# Fitting a minibinder to a DUF6878 domain

The site on this DUF6878 domain-containing protein from Rhodobacterales posed a mixed chemical problem. Its helices displayed aromatic rings beside charged side chains, while the neighbouring strands and loops offered acidic groups and backbone hydrogen-bonding partners. A binder had to cover nonpolar surface without leaving polar groups unsatisfied.

Target sequence: MTNPQIDYAALAAEWRAERETSLKASREALVAQLRTLGISEVTAEYEGYGDSGNVEDVTVQPVEVKLPEALATEVGDFAWSLAYHHHPGFENNEGGYGTLTWDIAADSITLDHADRFVDCSHSYDEGL

Starting 92-residue minibinder: NPYKRKKSLYKLALKKGSGLSDKLKSRLELRVSILEEAIKEAGGSDDIKLSEAAVELIDDAYWLLSKTPFFKRYSKRRRKKRKKKKKKKKKQ

A model of the two together, with the target as the first chain:
């Protein structure tokens, strides 16, 4: 033991602020690039399970616009990061999934998120 | 158990993750320490207790790690294993 007692709540608040700043900067940079390409909407599907996560597809409107590979990767990374920021720990246990939809003209994002869980079906038998 | 799995992930990242920043390494080390203590206190039970602040720190480290190429490769391998399990279950 080499450290004084660590204030976990203070650290969490500091790092939350850093995360929020990082997400804001990424959003501003990406929306500017996406608008330059004439993109009106972005959709990203994500999933987390166990200790892993991924964004499966990034698609755009209008569909004929080709999203450069590097930009598609950056958009997917942002979508994952934003979804996890709003649903931290969703990859635990049965995991979760969702769809990020980004109206580029309005710079408006929605997350349609689902957490998975186990439920039980009960049966009772008599007279066997 | 998700917290035991997270401990293993963070240890793997510390050992095998190339290009991790000193900031990220230091954050991961703190989380491994938090997780080791909580797992020890559980005494082998799956009932691992963590304060709300500790959970937030653990999830923040996961958030930061998830932005790295290491995590993308890790998650791709885990997703393939999960699909193999689903395929095996369907054959039953």
């Amino acid at each position: 033991m080499t450290n004084p007692q660590i204030d976990y709540a203070a650290l969490a608040a500091e790092w939350r602020a850093e995360r929020e700043t990082s997400l804001k900067a990424s959003r501003e940079a990406l929306v500017a690039q996406l608008r330059t390409l004439g993109i009106s909407e972005v959709t990203a599907e994500y999933e987390g399970y166990g200790d892993s996560g991924n964004v499966e597809d990034v698609t755009v409107q209008p569909v004929e616009v080709k999203l450069p590979e590097a930009l598609a990767t950056e958009v997917g990374d942002f979508a994952w990061s934003l979804a996890y920021h709003h649903h931290p720990g969703f990859e635990n246990n049965e995991g979760g999934y969702g769809t990020l939809t980004w109206d580029i003209a309005a710079d408006s994002i929605t997350l349609d998120h689902a957490d998975r869980f186990v439920d039980c079906s009960h049966s009772y038998d008599e007279g066997l | 158990n998700p917290y035991k799995r997270k401990k293993s992930l963070y240890k793997l990242a510390l050992k095998k993750g190339s290009g991790l920043s000193d900031k990220l390494k230091s954050r991961l080390e703190l989380r491994v320490s938090i997780l080791e203590e909580a797992i020890k206190e559980a005494g082998g039970s799956d009932d691992i207790k963590l304060s709300e602040a500790a959970v937030e720190l653990i999830d923040d480290a996961y958030w930061l790690l998830s932005k790295t190429p290491f995590f993308k490769r890790y998650s791709k391998r885990r997703r393939k294993k999960r699909k193999k399990k689903k395929k095996k279950k369907k054959k039953q």

All structures and binding effects described here were computed, not measured.

Binder helix 3 lay across the target's helices, with helix 2 beside target W15. Helices 1 and 4 flanked the region around target D51. Each variant was made from the best design so far and compared with it.

## The flanks of the interface

A54G+K72Y+S75N was predicted to be harmless but no help, and was set aside. The binder lost the contact between A54 and target Y8, and the salt bridge from K72 to target D77. N75 kept serine's hydrogen bond to the target's G53 backbone and added packing there, so gains and losses may have cancelled.

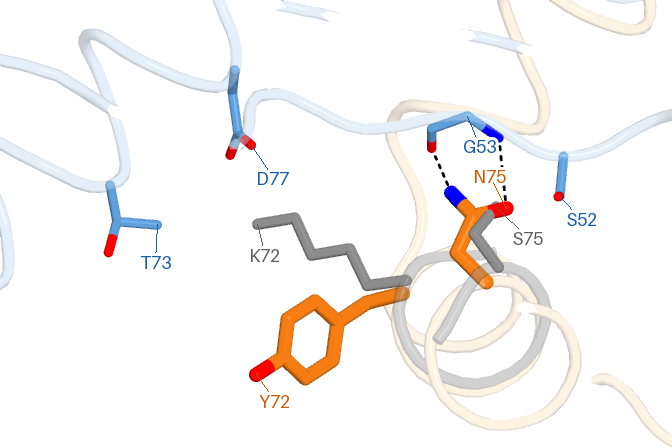
S75N and K72Y near target S52, G53 and D77, with old side chains gray, new ones orange and target residues blue. Dashes in these pictures mark polar contacts in a single prediction; the description keeps to bonds found in a majority of the models.

K23P, in helix 2, ranked better and was carried forward. Lysine had formed a salt bridge with target E18, whereas proline made no lasting contact, and binder L30 came away from target W15. These losses did not explain the improvement.

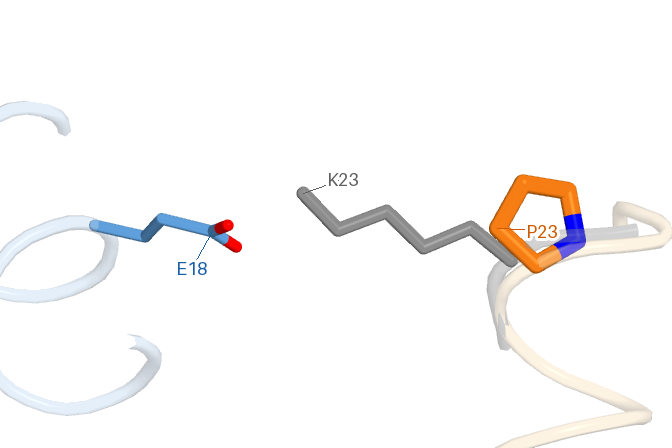
K23P beside target E18.

With A53Y+S75Q+R79S, the modelled interaction got much weaker. Tyrosine extended the helix 3 contact with target Y8 and A9 to A12. In helix 4, however, Q75 lost the hydrogen bond to target G53, and S79 no longer rested against target N54. Either crowding by the ring or a loosened helix 4 could have been responsible.

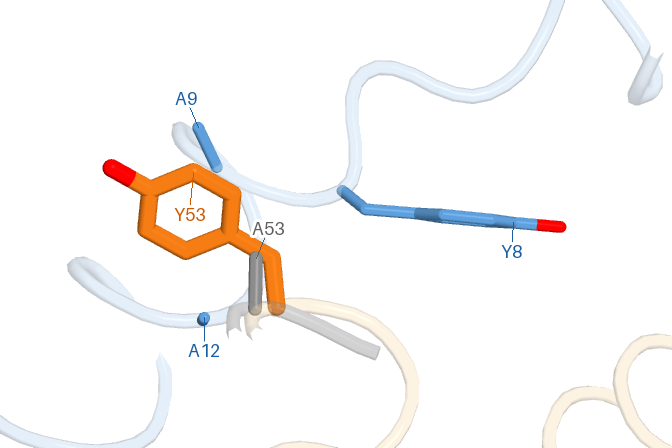
A53Y against target Y8, A9 and A12.

The predicted effect of K67I, in helix 3, was negative. Lysine had only grazed target S22 and S81, and isoleucine was similarly loose near target D77, W80 and S81. The contacts gave no clear cause, though a flexible cation may suit the neighbourhood of an aspartate better than a branched hydrocarbon.

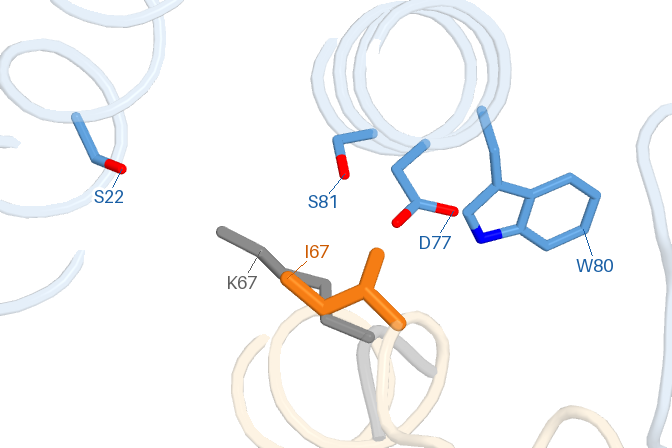
K67I near target S22, D77, W80 and S81.

F71N+R79N, both in helix 4, left the ranking about level and was not kept. Packing against target S52 and N54 gave way to hydrogen bonds, from N71 to the target's G53 backbone and from N79 to target E56. The exchange appeared roughly even.

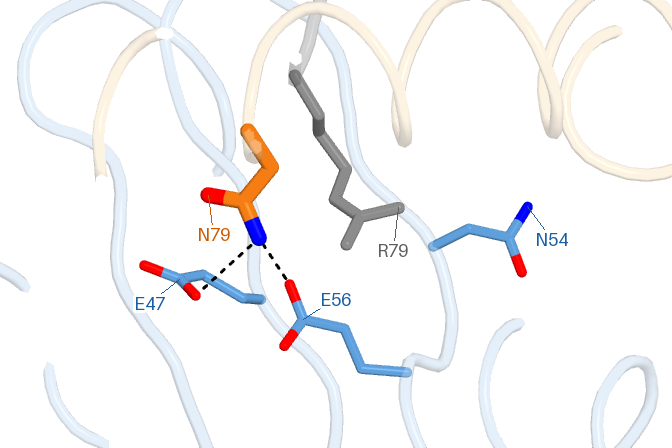
R79N near target E47, N54 and E56.

## Charged positions on helix 3 and the target's D51 region

E56N+R79S was expected to hurt. Binder E56, in helix 3, had lain against target A12 and paired with target R16, and the shorter, neutral asparagine maintained neither contact. S79 again fell short of firm contact with target N54, so either edit could have contributed.

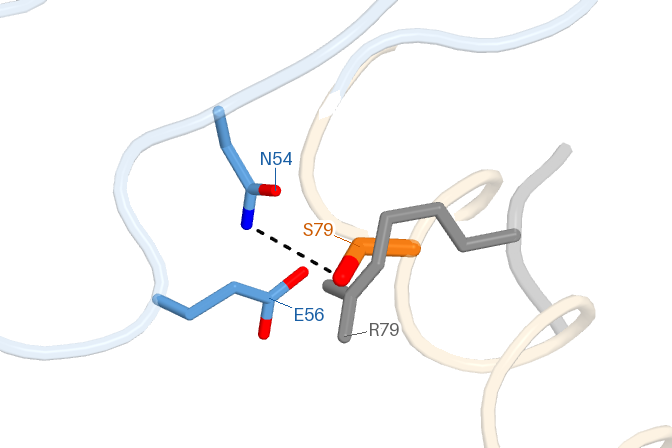
R79S near target N54 and E56.

R5K+E56D+S75M ranked far worse. Binder D56 retained the negative charge but lost the bridge to target R16, suggesting that reach mattered too. K5, in helix 1, only brushed target D51, where arginine had rested. M75 touched target S52 and G53 without serine's hydrogen bond.

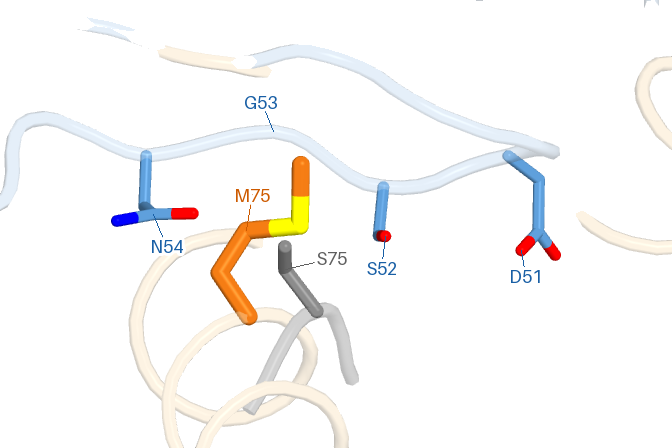
S75M beside target D51, S52, G53 and N54.

The modelled interaction got stronger with D59R+D60N, and both helix 3 edits joined K23P in the best design so far. Binder D59 had hydrogen-bonded to target Y84 but sat close to the like charge of target E91. Arginine gave up that bond while staying against target P88. N60 remained on target W15 and replaced a salt bridge to target R19 with a hydrogen bond. Relief of repulsion plausibly outweighed the losses, which included binder E56's bridge to target R16, but neither edit was tested alone.

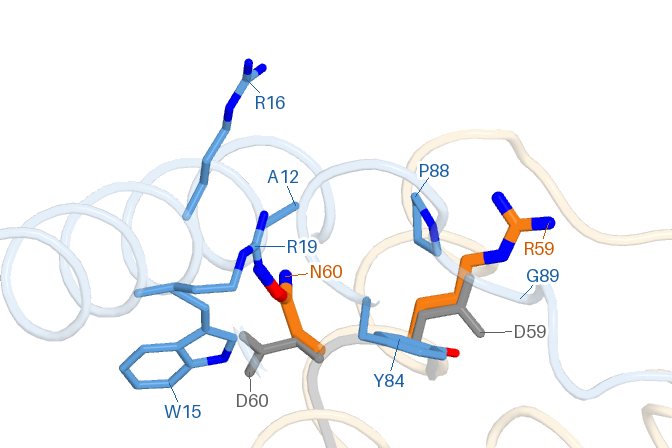
D59R and D60N among target W15, R19, Y84 and P88.

R5Y+F71M+S75I was predicted to be very harmful. Y5 offered target D51 a hydrogen bond in place of arginine's salt bridge. M71 lost the ring's contacts with target S52 and W80, and I75, lacking a hydroxyl, lost the bond to target G53. Its wider packing apparently did not compensate.

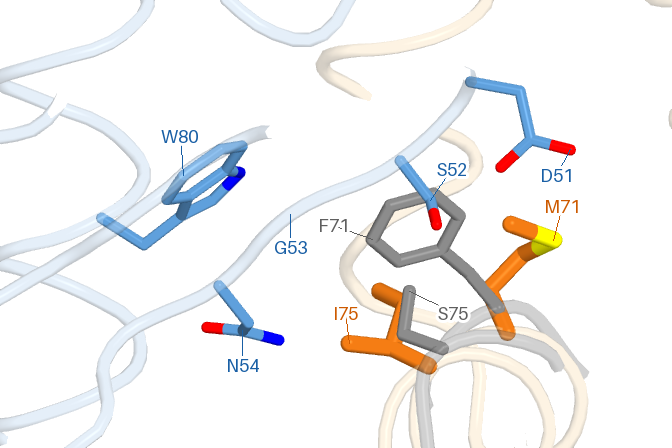
S75I and F71M near target S52, G53, N54 and W80.

## The surface around target Y84

L9F+Y62N had a strongly negative predicted effect. Binder Y62, in helix 3, had spanned target D51, Y84 and E91. Asparagine still touched Y84 and hydrogen-bonded to E91, but no longer reached D51. Although F9 in helix 1 gained contact with that aspartate, it probably could not replace a ring linking separate parts of the site.

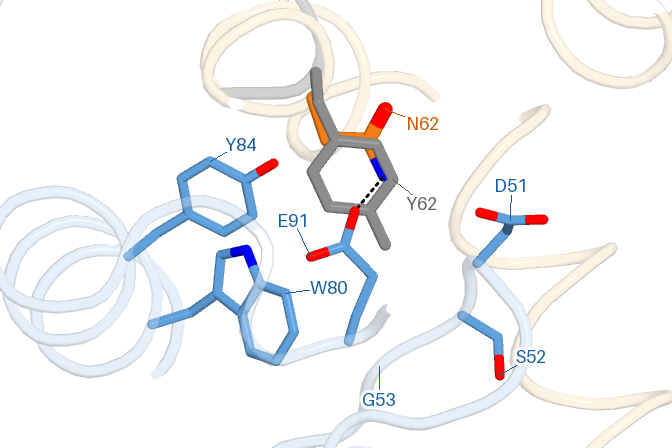
Y62N among target D51, W80, Y84 and E91.

N60F+W63L+L64Q, all in helix 3, was expected to help and became the best design so far. Position 60 exchanged its contact with target W15 and hydrogen bond to target R19 for broad packing across target R19, Y84, H85 and P88. Such ring faces and methylene groups generally suit phenylalanine.

The smaller L63 stayed against target S81 and Y84, giving up tryptophan's contacts with target R19 and L23 and its bond to the S81 backbone. It may have left room for F60. Position 64 had no persistent contact before or after, while binder E56 gained salt bridges to target R16 and R19. The credit belonged to the combination.

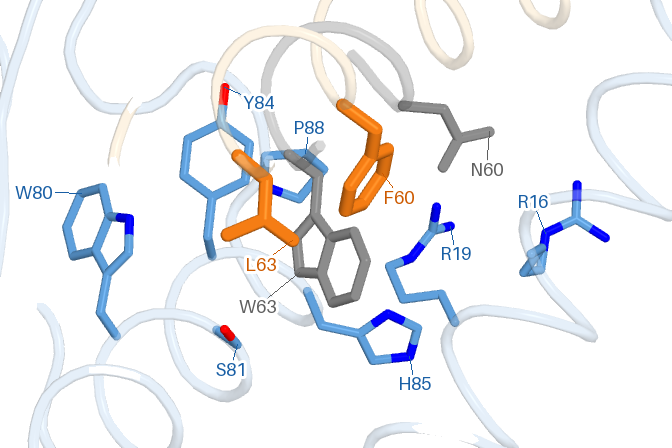
W63L and N60F against target R19, S81, Y84, H85 and P88.

F60D+L63W+S75I made the modelled interaction much weaker. Restoring the starting residues at 60 and 63 recovered aspartate's bridge to target R19 and tryptophan's wider contacts, but removed the phenylalanine packing and binder E56's bridge to R19. This was consistent with a preference for F60 with L63, although position 75 also changed, moving from target G53 to S52.

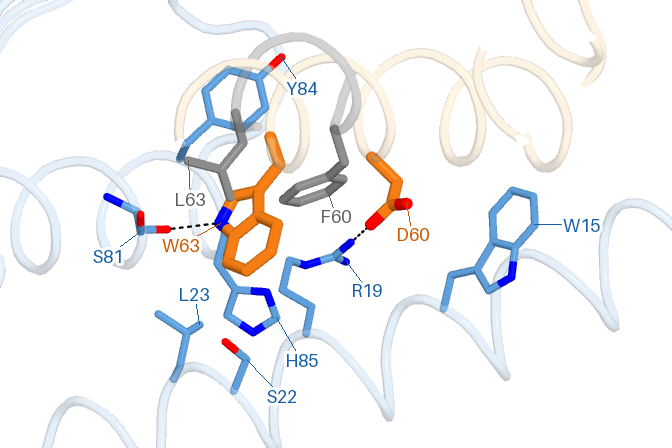
L63W and F60D near target R19, L23, S81 and Y84.

On its own, Y62E ranked far worse. Tyrosine had contacted target S52, W80, Y84 and E91 and hydrogen-bonded to the G53 backbone. Glutamate merely skimmed W80, and the binder shifted on the target. Lost aromatic surface and a new negative charge in an acidic region were both likely causes.

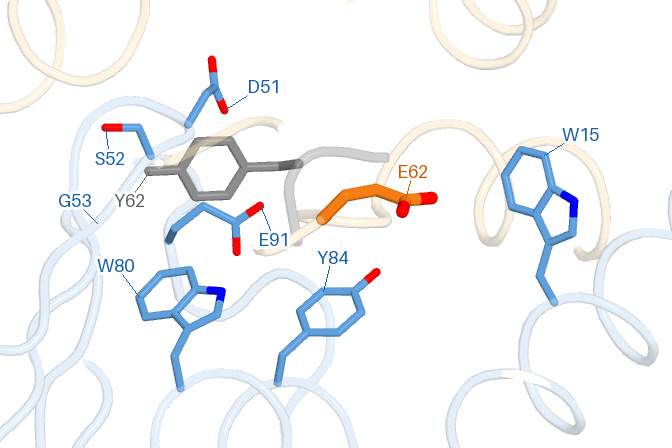
Y62E among target S52, G53, W80, Y84 and E91.

L63Q+K67I was expected to hurt considerably. Q63 kept leucine's partners, adding target R19 and a hydrogen bond to the target's S81 backbone. I67 stayed against target D77 but lost lysine's hydrogen bond to S81. K67I had already ranked worse alone, and stripping water from the glutamine amide may have added a cost.

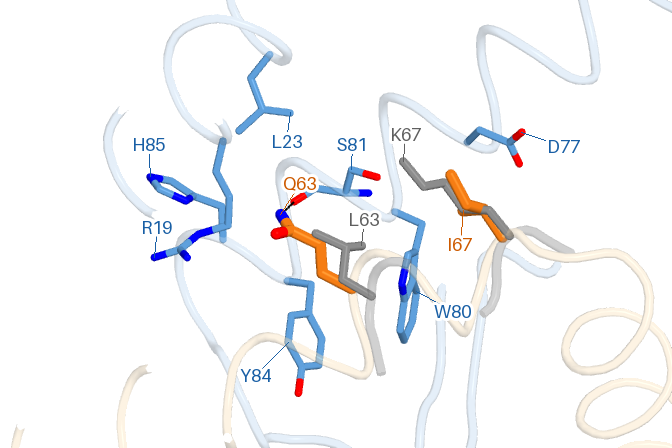
L63Q and K67I near target R19, D77, S81 and Y84.

## The target's N-terminal helix

For A54Q, in helix 3, the predicted effect was strongly negative. Glutamine settled against target Y8, which alanine had scarcely reached. Elsewhere, binder P2 left target N92, and binder K6 and R59 lost hydrogen bonds to the backbones of target D51 and P88. The added bulk may have disturbed the wider fit, although the local contact did not explain the drop.

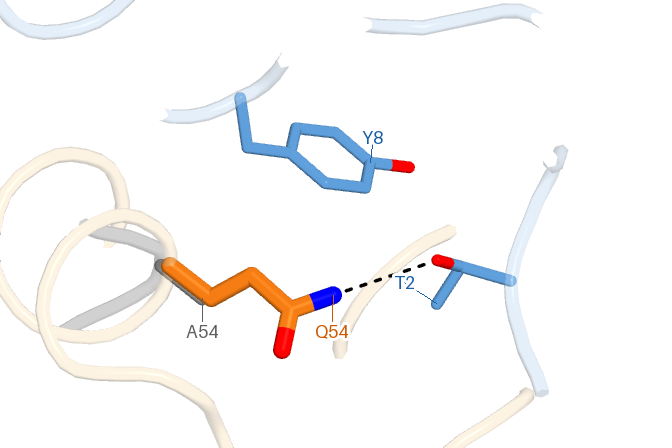
A54Q beside target T2 and Y8.

E56R was predicted to be harmful. The binder's glutamate had paired with target R16 and R19, whereas arginine kept only a glancing contact with target A12. Reversing the charge probably turned attraction into repulsion.

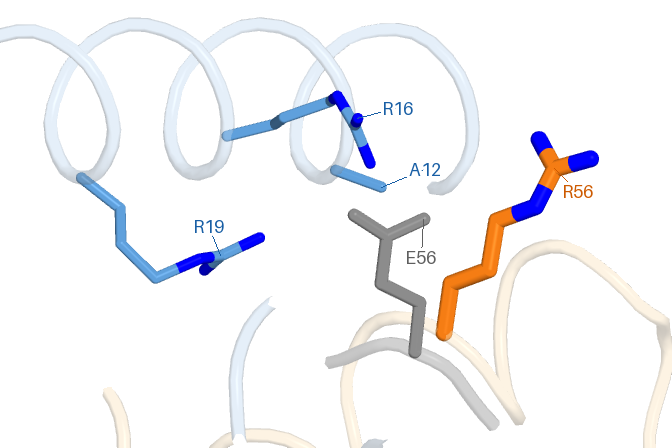
E56R near target A12, R16 and R19.

## Helix 1 and the target's loops

R5K+Y62T+K72S ranked far worse. The edits replaced the Y62 ring and the binder residues that formed salt bridges with target D51 and D77. The variant could not be placed reliably on the target, so its new contacts were unknown.

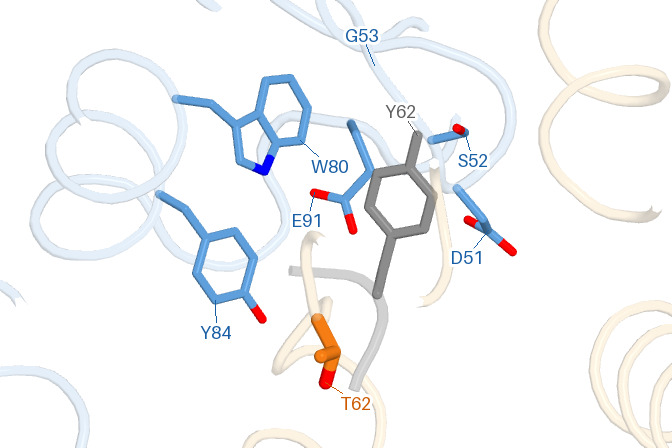
Y62T with target D51, G53, W80, Y84 and E91.

The modelled interaction weakened sharply with P2L+K6P. L2 largely lost proline's contact with target N92. P6 supplied neither lysine's salt bridge to target E91 nor its hydrogen bond to the target's D51 backbone, and may also have distorted helix 1.

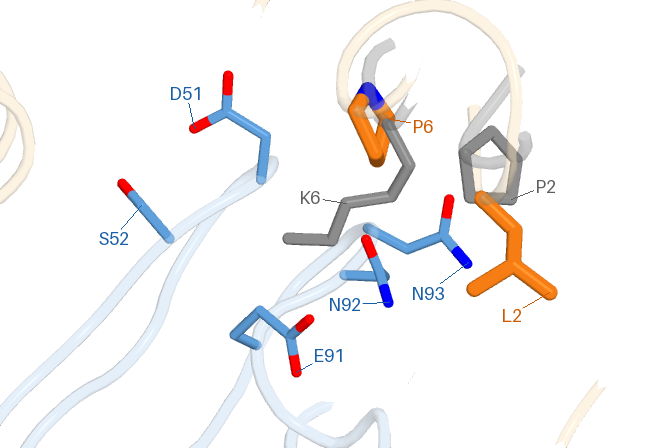
K6P and P2L near target D51, E91 and N92.

R5N+L30F was expected to hurt greatly. The short, neutral N5 lost arginine's salt bridge to target D51. In helix 2, leucine had lightly touched target I6, L11 and W15, and F30 found no stable partner. The lost charge pair was a plausible cause, but position 5 was never edited alone.

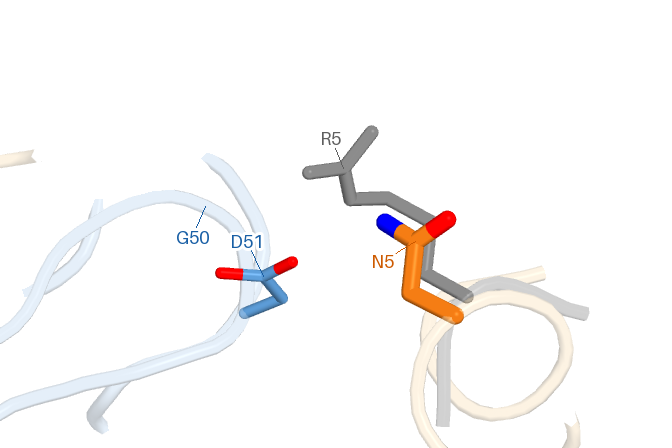
R5N beside target G50 and D51.

## The interface as a whole

The best design overall carried K23P+D59R+D60F+W63L+L64Q, with position 60 having passed through asparagine. It ranked far better than the start, and its interface was predicted with confidence.

Final sequence: NPYKRKKSLYKLALKKGSGLSDPLKSRLELRVSILEEAIKEAGGSDDIKLSEAAVELIRFAYLQLSKTPFFKRYSKRRRKKRKKKKKKKKKQ

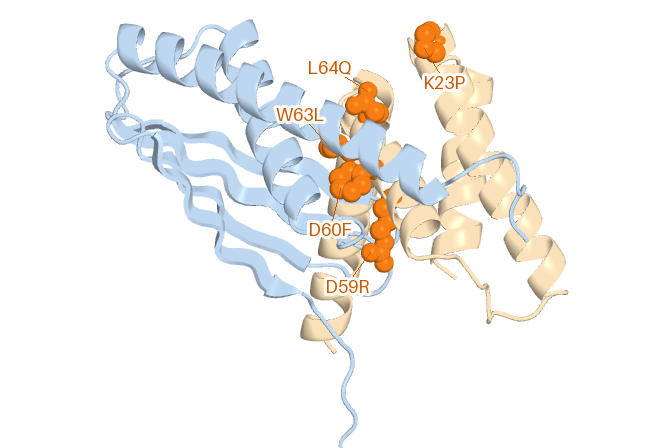
The final complex, with the target pale blue, the binder pale orange and side chains that differ from the start as orange spheres.

The predictions favored a nonpolar core along binder helix 3: L57 against target Y8 and W15, and aromatic F60 and Y62 with the smaller L63 around target Y84. Every variant that replaced Y62 ranked far worse. Small side chains appeared preferable at binder 53 and 54, with more direct evidence at 54. Proline was favored at 23 for reasons the contacts did not reveal.

Around that core, the predictions favored long side chains of complementary charge. Binder E56 faced target R16 and R19, binder R5 and K6 met target D51 and E91, and binder K67 lay by target D77. Arginine at 59, introduced alongside a neutral residue at 60, replaced an acid near target E91. Helix 4 tolerated some substitutions, though only variants with serine or asparagine at 75 held their rank.

The changes to avoid, by these predictions, were removing the ring at binder 62, shortening or reversing the acid at 56, placing isoleucine at 67, and replacing the basic residues at 5 and 6. Added contacts at an edited position were a poor guide whenever others were lost across the interface.